# Mutating a nanobody against an FHA domain-containing protein

The target was an FHA domain-containing protein from *Amycolatopsis orientalis*.

Target sequence: MSDEGRSDPDPLAHTSRTVSAPVPRPSEEPQAAAPVIPRPGATLNIVRGPGIQEPVTIELTKDTTVVGRHPSSDVVLNDPTVSRHHIELRRSGGEVVITDLGSLNGTYVNRIPMDRRVLADGDMVWVGRYRLLFRSGE

Starting nanobody, numbered sequentially rather than by an antibody scheme: QVQLQESGGGLVQPGGSLRLSCAASGFTLGSYLTRWYRQAPGEEREFVAFIDKGGSRTNYADSVKGRFTISRDNGKNTLYLQMNSLKPEDTAVYFCVAFLGPFQNSWGQGTQVTVSS

Structure prediction before any mutation:
Amino acid sequence: MSDEGRSDPDPLAHTSRTVSAPVPRPSEEPQAAAPVIPRPGATLNIVRGPGIQEPVTIELTKDTTVVGRHPSSDVVLNDPTVSRHHIELRRSGGEVVITDLGSLNGTYVNRIPMDRRVLADGDMVWVGRYRLLFRSGE
Amino acid sequence: QVQLQESGGGLVQPGGSLRLSCAASGFTLGSYLTRWYRQAPGEEREFVAFIDKGGSRTNYADSVKGRFTISRDNGKNTLYLQMNSLKPEDTAVYFCVAFLGPFQNSWGQGTQVTVSS
């Protein structure tokens, strides 16, 4: 039983995105929730690591994203230098907070070891042999 | 020469208490991120407790919350782990670690804790 490491939490069928089509039409209209178009949000971009030939962009759409070697992680980095559950990224109040979950190799942001930090745009996160570029999307 | 030395392990009955020490030499412990880990026979090392450089932030593995307390005495350059209400599943070799830089972890040799009736 393999896990691709992420669920796709579509921001909800009954709250589907706005379709802006002012149309005299039959009763076929997507009844979208309020038309708040999500801005492109924060991303985590895998730019270096085992098996990485081109950058891999991961949108941080969940309140909490777990990164680790274990297949149940939201982002799976399958390498012995990565702990099963290595870091957590939590979205709160427009910020993204990274927390080390007790990893054996530690977590570094811009080459500085940390247990917890509010990420800033352009921060480079080291998880084992992987390098992850944080982009706030702002 | 950078060195960490754990002590204070031993045999204790369930419900008992132990206090582990991790004495650092060759570097200033409070200048680095430090943690306690443990390893039971046949298991991978697992995180136990963390204290930040300033000493104001701590975190614990769920399995030890409320029973274990991490602290540091910068004057003695020593990290401590107070372990209360010990259970047989706490039996392990306990290690302290300092993260001196990327891929530059300094580990102690470990101290055995055995919880058995």
């Amino acid at each position: 039983m393999s896990d691709e490491g992420r669920s796709d939490p579509d921001p909800l069928a009954h709250t589907s995105r706005t379709v802006s089509a002012p149309v005299p039409r039959p009763s076929e209209e997507p009844q979208a929730a309020a038309p708040v178009i999500p801005r492109p949000g924060a991303t985590l971009n895998i730019v270096r690591g085992p098996g990485i030939q081109e950058p891999v962009t991961i949108e941080l759409t969940k309140d909490t994203t777990v990164v680790g070697r274990h297949p149940s992680s939201d982002v799976v980095l399958n390498d012995p230098t990565v702990s099963r559950h290595h870091i957590e990224l939590r979205r709160s109040g427009g910020e993204v907070v990274i927390t080390d979950l007790g990893s054996l190799n530690g977590t570094y942001v811009n080459r500085i070891p940390m247990d917890r930090r509010v990420l800033a745009d352009g921060d480079m996160v080291w998880v084992g042999r992987y390098r992850l570029l944080f982009r706030s999307g702002e | 020469q950078v060195q960490l030395q754990e002590s204070g392990g031993g045999l204790v009955q369930p419900g008992g208490s132990l206090r582990l020490s991790c004495a650092a030499s060759g570097f200033t412990l409070g200048s680095y991120l430090t943690r306690w880990y443990r390893q039971a026979p046949g298991e991978e090392r697992e995180f136990v407790a963390f204290i930040d450089k300033g000493g104001s932030r701590t975190n614990y593995a769920d399995s030890v919350k409320g029973r274990f307390t991490i602290s540091r005495d910068n004057g003695k350059n020593t990290l401590y782990l107070q372990m209360n209400s010990l259970k047989p599943e706490d039996t392990a070799v306990y290690f302290c670690v300092a993260f001196l830089g990327p891929f530059q972890n300094s580990w102690g040799q470990g101290t055995q804790v055995t919880v058995s009736s």

All structures and outcomes here were computed, not measured, and real binding may differ.

## The CDR1 and CDR3 contacts

Round 1 introduced L33M in CDR1, and predicted affinity rose. The binder's Leu33 had rested against target Met114 and Asp115, whereas Met33 lay against Pro113 and Met114, a more uniformly nonpolar surface that probably suited its flexible chain. Binder Phe99 also reached Pro113. In exchange, binder Tyr37 lost a hydrogen bond to the backbone of target Gly102, and binder Arg57 lost contact with target Arg116. This variant became the baseline.

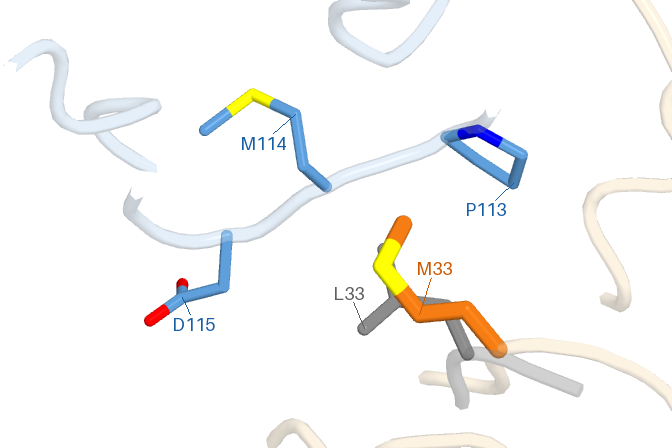
L33M is shown near target Pro113, Met114 and Asp115, with the old side chain gray, the new one orange and target residues blue. Here and below, any dashes link polar atoms that lie close in one sampled model; only those that persist from model to model count as bonds in the text.

Round 2 tested P102R in CDR3, which ranked lower and was dropped. Like the proline, Arg102 touched target Tyr108 and Trp126, and it added backbone hydrogen bonds involving target Tyr108 and Gly128. However, its positive charge lay near target Arg131, and binder Phe99 lost target Pro113. Repulsion may have outweighed the new bonds.

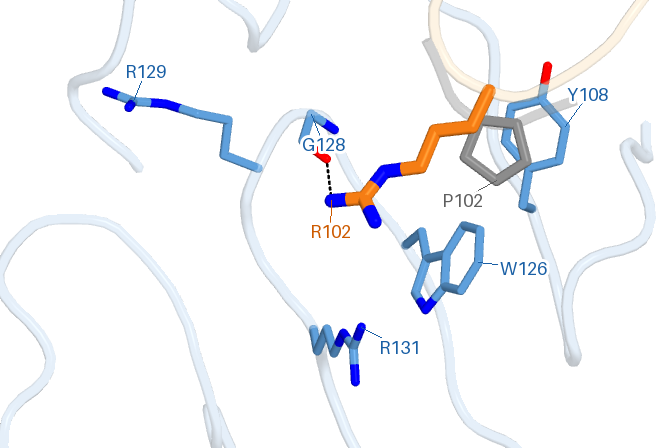
P102R is shown with target Tyr108, Trp126, Gly128, Arg129 and Arg131.

In round 3, the CDR3 pair F103G and N105S was inferior by the score and was discarded. Binder Phe103 had lain against target Thr81, Gly128 and Arg129, but glycine made no lasting contact. Binder Asn105 had hydrogen-bonded to target Tyr108 and the backbone of the target's own Asn105, while the shorter serine only grazed target Leu104 and Asn105. The nanobody also shifted, and either mutation could have been responsible.

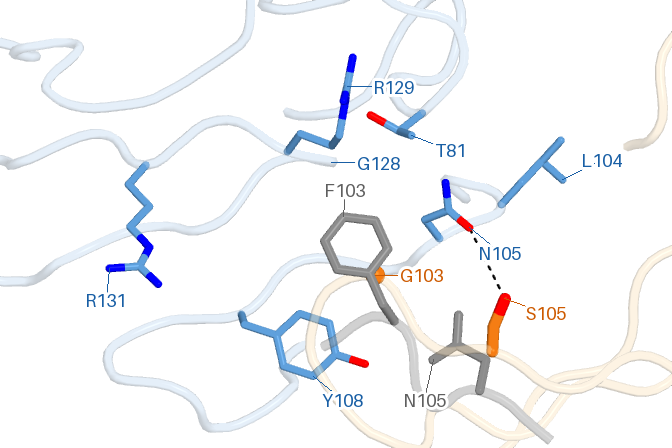
F103G and N105S are shown with nearby target residues, including Thr81, Asn105, Tyr108 and Arg129.

Round 4 made R35D in CDR1, and the design ranked far lower. Binder Arg35 had formed a salt bridge with target Asp100 and a hydrogen bond to the backbone of target Ser103. With aspartate, no reliable binding arrangement emerged. A short, negative side chain presumably could replace neither interaction, and Arg35 stayed.

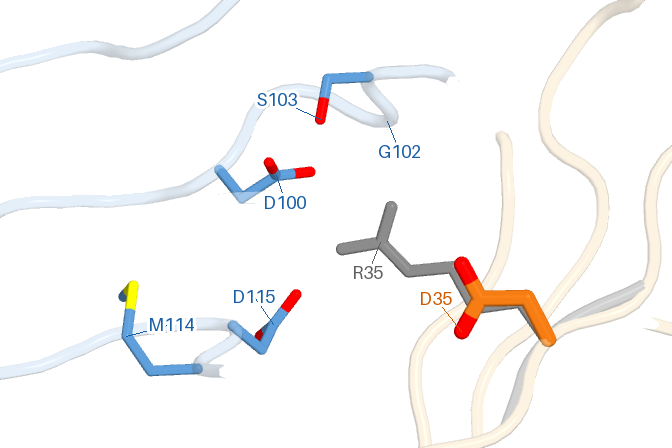
R35D, overlaid on the earlier pose, is shown with target Asp100, Ser103 and Asp115.

Round 5 combined M33Y with N105L, and predicted affinity fell sharply. Tyr33 kept contact with target Pro113 but lost Met114. Leu105 touched target Asn105, yet its hydrocarbon side chain could not reproduce the asparagine's hydrogen bonds. The binder moved as well, so a poorly fitting ring, the lost bonds or both may have mattered. Neither mutation was kept.

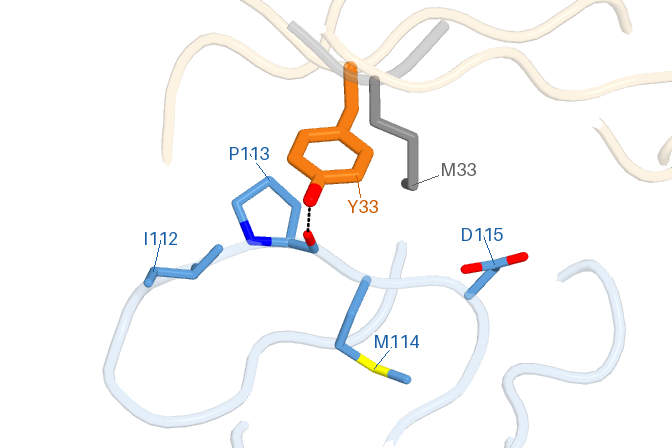
M33Y is shown beside target Ile112, Pro113, Met114 and Asp115.

The mutation in round 6, G101A in CDR3, was predicted to be tolerated, with essentially no change in rank. Alanine preserved the hydrogen bond from this position's backbone to target Tyr108, and there was apparently room for a methyl group. The baseline kept Gly101.

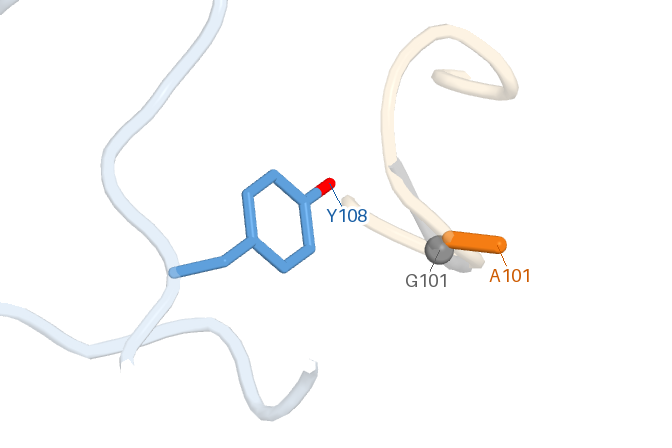
G101A is shown with target Tyr108, with the old binder overlaid on the new pose.

Round 7 paired L100A with P102I in CDR3, ranked lower and was set aside. Binder Leu100 had only brushed target Tyr108, and alanine had no persistent contact. Ile102 retained target Tyr108 and Trp126 and added Arg111. These small differences did not explain the decline.

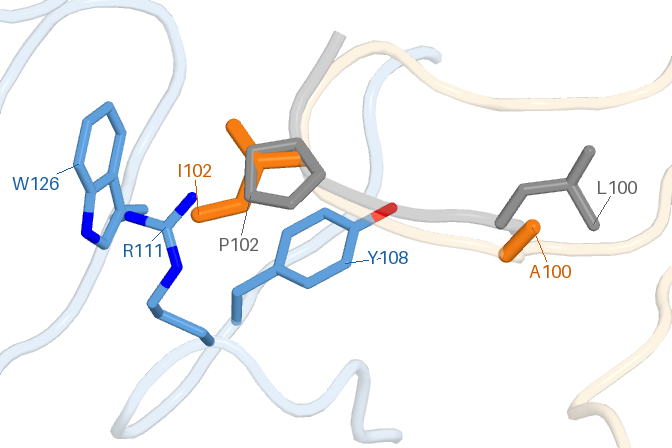
L100A and P102I are shown with target Tyr108, Arg111 and Trp126.

In round 8, P102I returned alongside N105I, and the rank was about unchanged. Ile102 again lay against target Tyr108 and Trp126, while Ile105 traded hydrogen bonds for simple contact with target Asn105. Binder Met33 gained target Asp115, but binder Phe99 and Phe103 lost target Asn105 and Arg129, respectively. The hydrogen bonds at binder position 105 thus seemed dispensable in this combination. The result also cast suspicion on L100A in the previous round, without isolating it. The baseline stood.

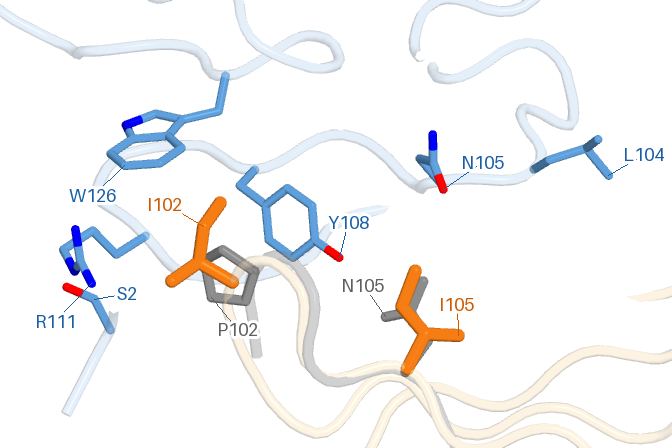
P102I and N105I are shown with target residues including Asn105, Tyr108 and Trp126, with the old binder overlaid on the new pose.

Round 9 brought together G101Y and N105K, a pair predicted to be severely damaging and not retained. Both original residues had hydrogen-bonded to target Tyr108, but the variant could not be placed dependably on the target. Tyrosine may have crowded a site that accepted alanine, or lysine may have been unsuitable at position 105.

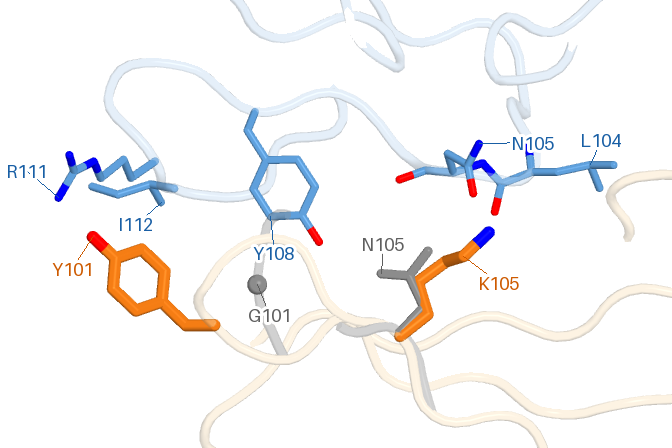
G101Y and N105K, overlaid on the earlier pose, are shown with target residues including Asn105, Tyr108 and Arg111.

## CDR2 and the target's Asp115 and Arg116

Round 10 joined F50N in CDR2 to G101A, and the pair was predicted to be advantageous. Binder Phe50 had set a nonpolar ring against target Asp115. Asn50 kept the contact and added a hydrogen bond, a more natural match for a carboxylate. Ala101 maintained its backbone bond to target Tyr108. Since G101A alone had been neutral, F50N probably supplied the gain. Both entered the baseline.

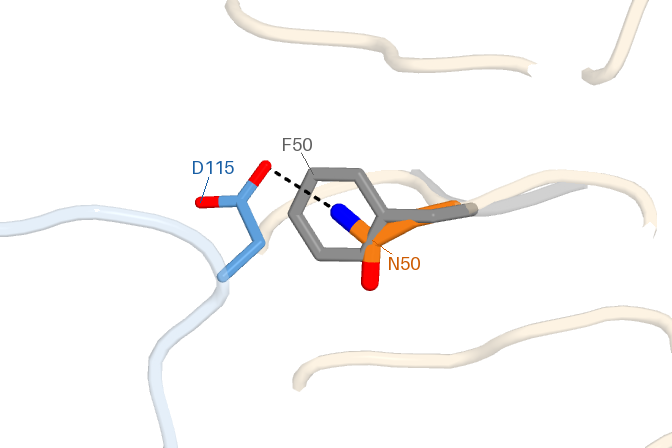
F50N is shown beside target Asp115.

Round 11 made S56G and R57S in CDR2 together with F103G in CDR3, and the result was superior by the score. Position 56 had no stable contact before or after. Ser57 removed a positive charge near target Arg116, while Gly103 gave up contacts with target Trp126, Gly128 and Arg129. Elsewhere, binder Arg35 gained a salt bridge to target Asp115 and binder Pro102 reached target Arg111, although binder Glu44 lost its salt bridge to target Arg84. Relief of repulsion was a plausible cause, but no mutation was isolated. All three were carried forward.

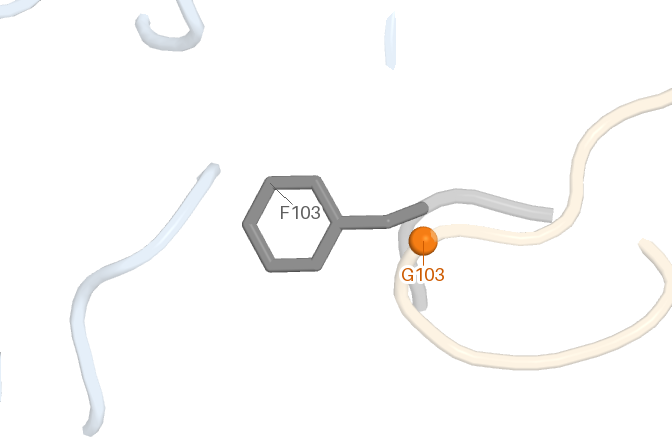
F103G is shown with the old binder overlaid on the new pose and no target residue near enough to draw.

## The target's acidic patch and the surface around Tyr108

With R35N in round 12, predicted affinity dropped steeply. Binder Arg35 had been bridging target Asp100 and Asp115 while bonding to the Ser103 backbone, and the asparagine variant had no trustworthy docked structure. A neutral residue had now fared badly as well as an acidic one, suggesting a need for arginine's positive charge, its reach or both. The baseline was unchanged.

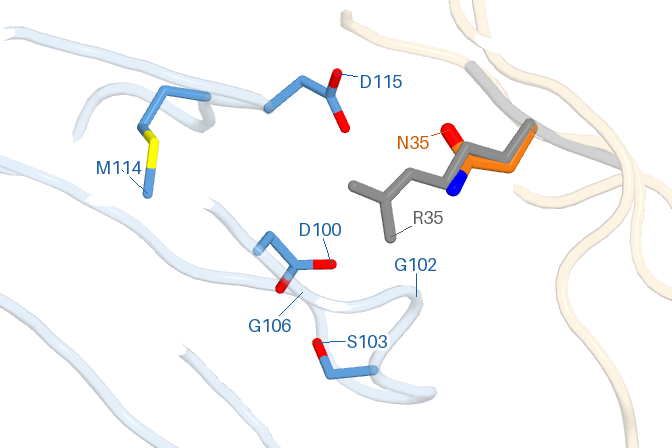
R35N, overlaid on the earlier pose, is shown with target residues including Asp100, Ser103 and Asp115.

Round 13 tried L100F with P102L, which ranked lower and was not adopted. Phe100 made only glancing contact with target Tyr108 and Pro113. Leu102 kept target Tyr108 and Trp126 but lost Arg111. Tyr108 also lost its contact with binder Phe99 and its hydrogen bond to the backbone of binder Ala101, so the pair may have disturbed how CDR3 sat around that ring.

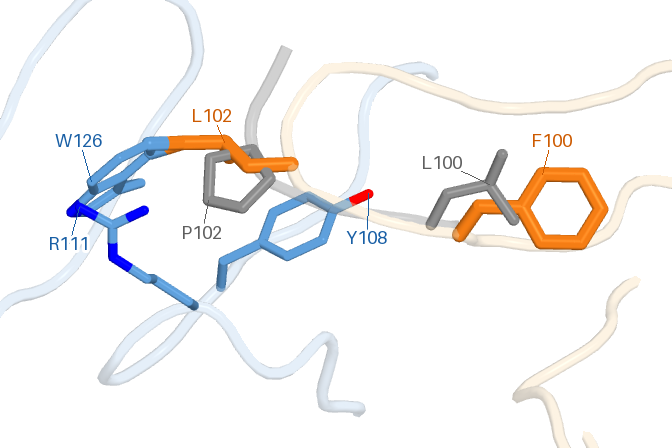
L100F and P102L are shown with target Tyr108, Arg111 and Trp126.

In round 14, F99P and L100V were far inferior by the score and were rejected. Binder Phe99 had spanned target Asn105, Gly106, Tyr108 and Pro113, whereas binder Leu100 had hardly engaged the target. The variant yielded no credible complex. Losing the broad aromatic surface was a likely cause, though either new residue might also have reshaped the loop.

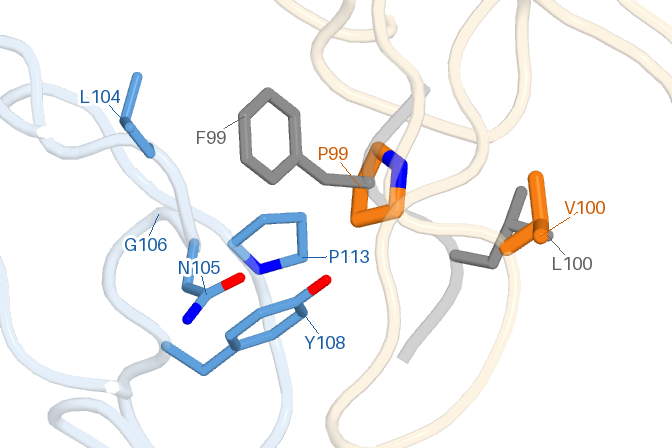
F99P and L100V, overlaid on the earlier pose, are shown with target residues including Asn105, Gly106, Tyr108 and Pro113.

Round 15 combined R35G, F99Y and P102M and ranked far below the baseline, which remained in place. All three positions had made substantial contacts, and the variant's placement was too uncertain to interpret. Given the earlier mutations at position 35, losing the arginine could have sufficed, so little was learned about Tyr99 or Met102.

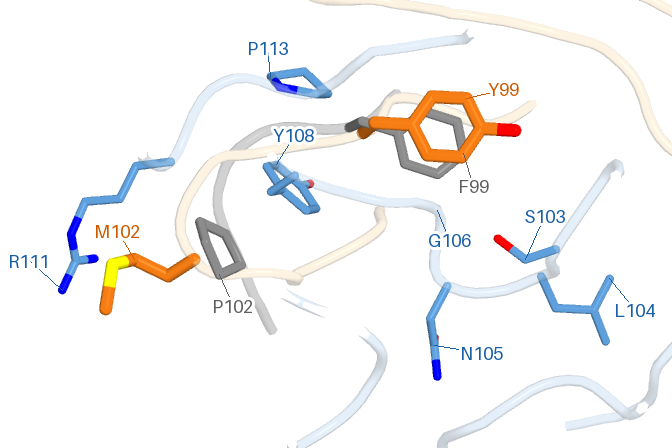
F99Y and P102M, overlaid on the earlier pose, are shown with target residues including Gly106, Tyr108, Arg111 and Pro113.

## What the target favors

The best design came from round 11 and carried L33M, F50N, S56G, R57S, G101A and F103G. It ranked far above the start, with a confidently predicted interface.

Final sequence: QVQLQESGGGLVQPGGSLRLSCAASGFTLGSYMTRWYRQAPGEEREFVANIDKGGGSTNYADSVKGRFTISRDNGKNTLYLQMNSLKPEDTAVYFCVAFLAPGQNSWGQGTQVTVSS

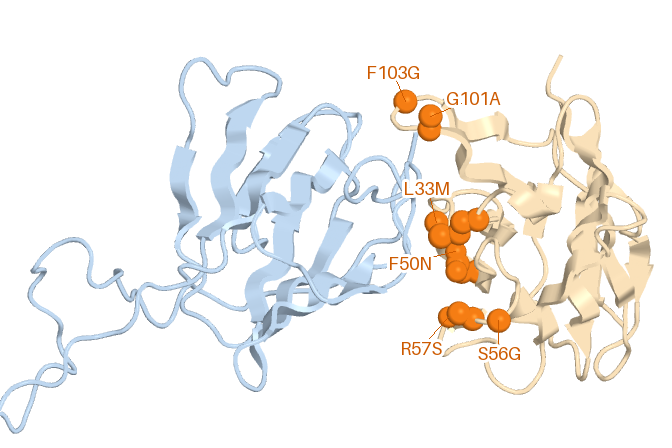
The final complex is shown with the target pale blue, the binder pale orange and side chains that differ from the start as orange spheres.

The predictions favored a long, positive side chain at binder position 35, where arginine engaged target Asp100, Asp115 and Ser103. They also favored polar partners for Asp115: binder Asn50 touched it, and binder Asn59 supplied a hydrogen bond in the final model. Beside these, flexible, nonpolar Met33 suited target Pro113 and Met114.

Around target Tyr108, the preferred CDR3 had an aromatic Phe99, leucine at 100, glycine or alanine at 101, and proline at 102, which also met target Arg111 and Trp126. Binder Asn105 provided hydrogen bonds, although isoleucines at 102 and 105 were tolerated together. Framework residues Tyr37, Arg45, Phe47 and Trp107 covered the target loop from Gly102 to Leu104, but were never varied.

Above all, the predictions argued against replacing binder Arg35. They also disfavored arginine at binder position 102, near target Arg131. More tentatively, since these mutations came in combinations, they discouraged positive charge near target Arg116, tyrosine at binder position 33 or 101, and proline at 99.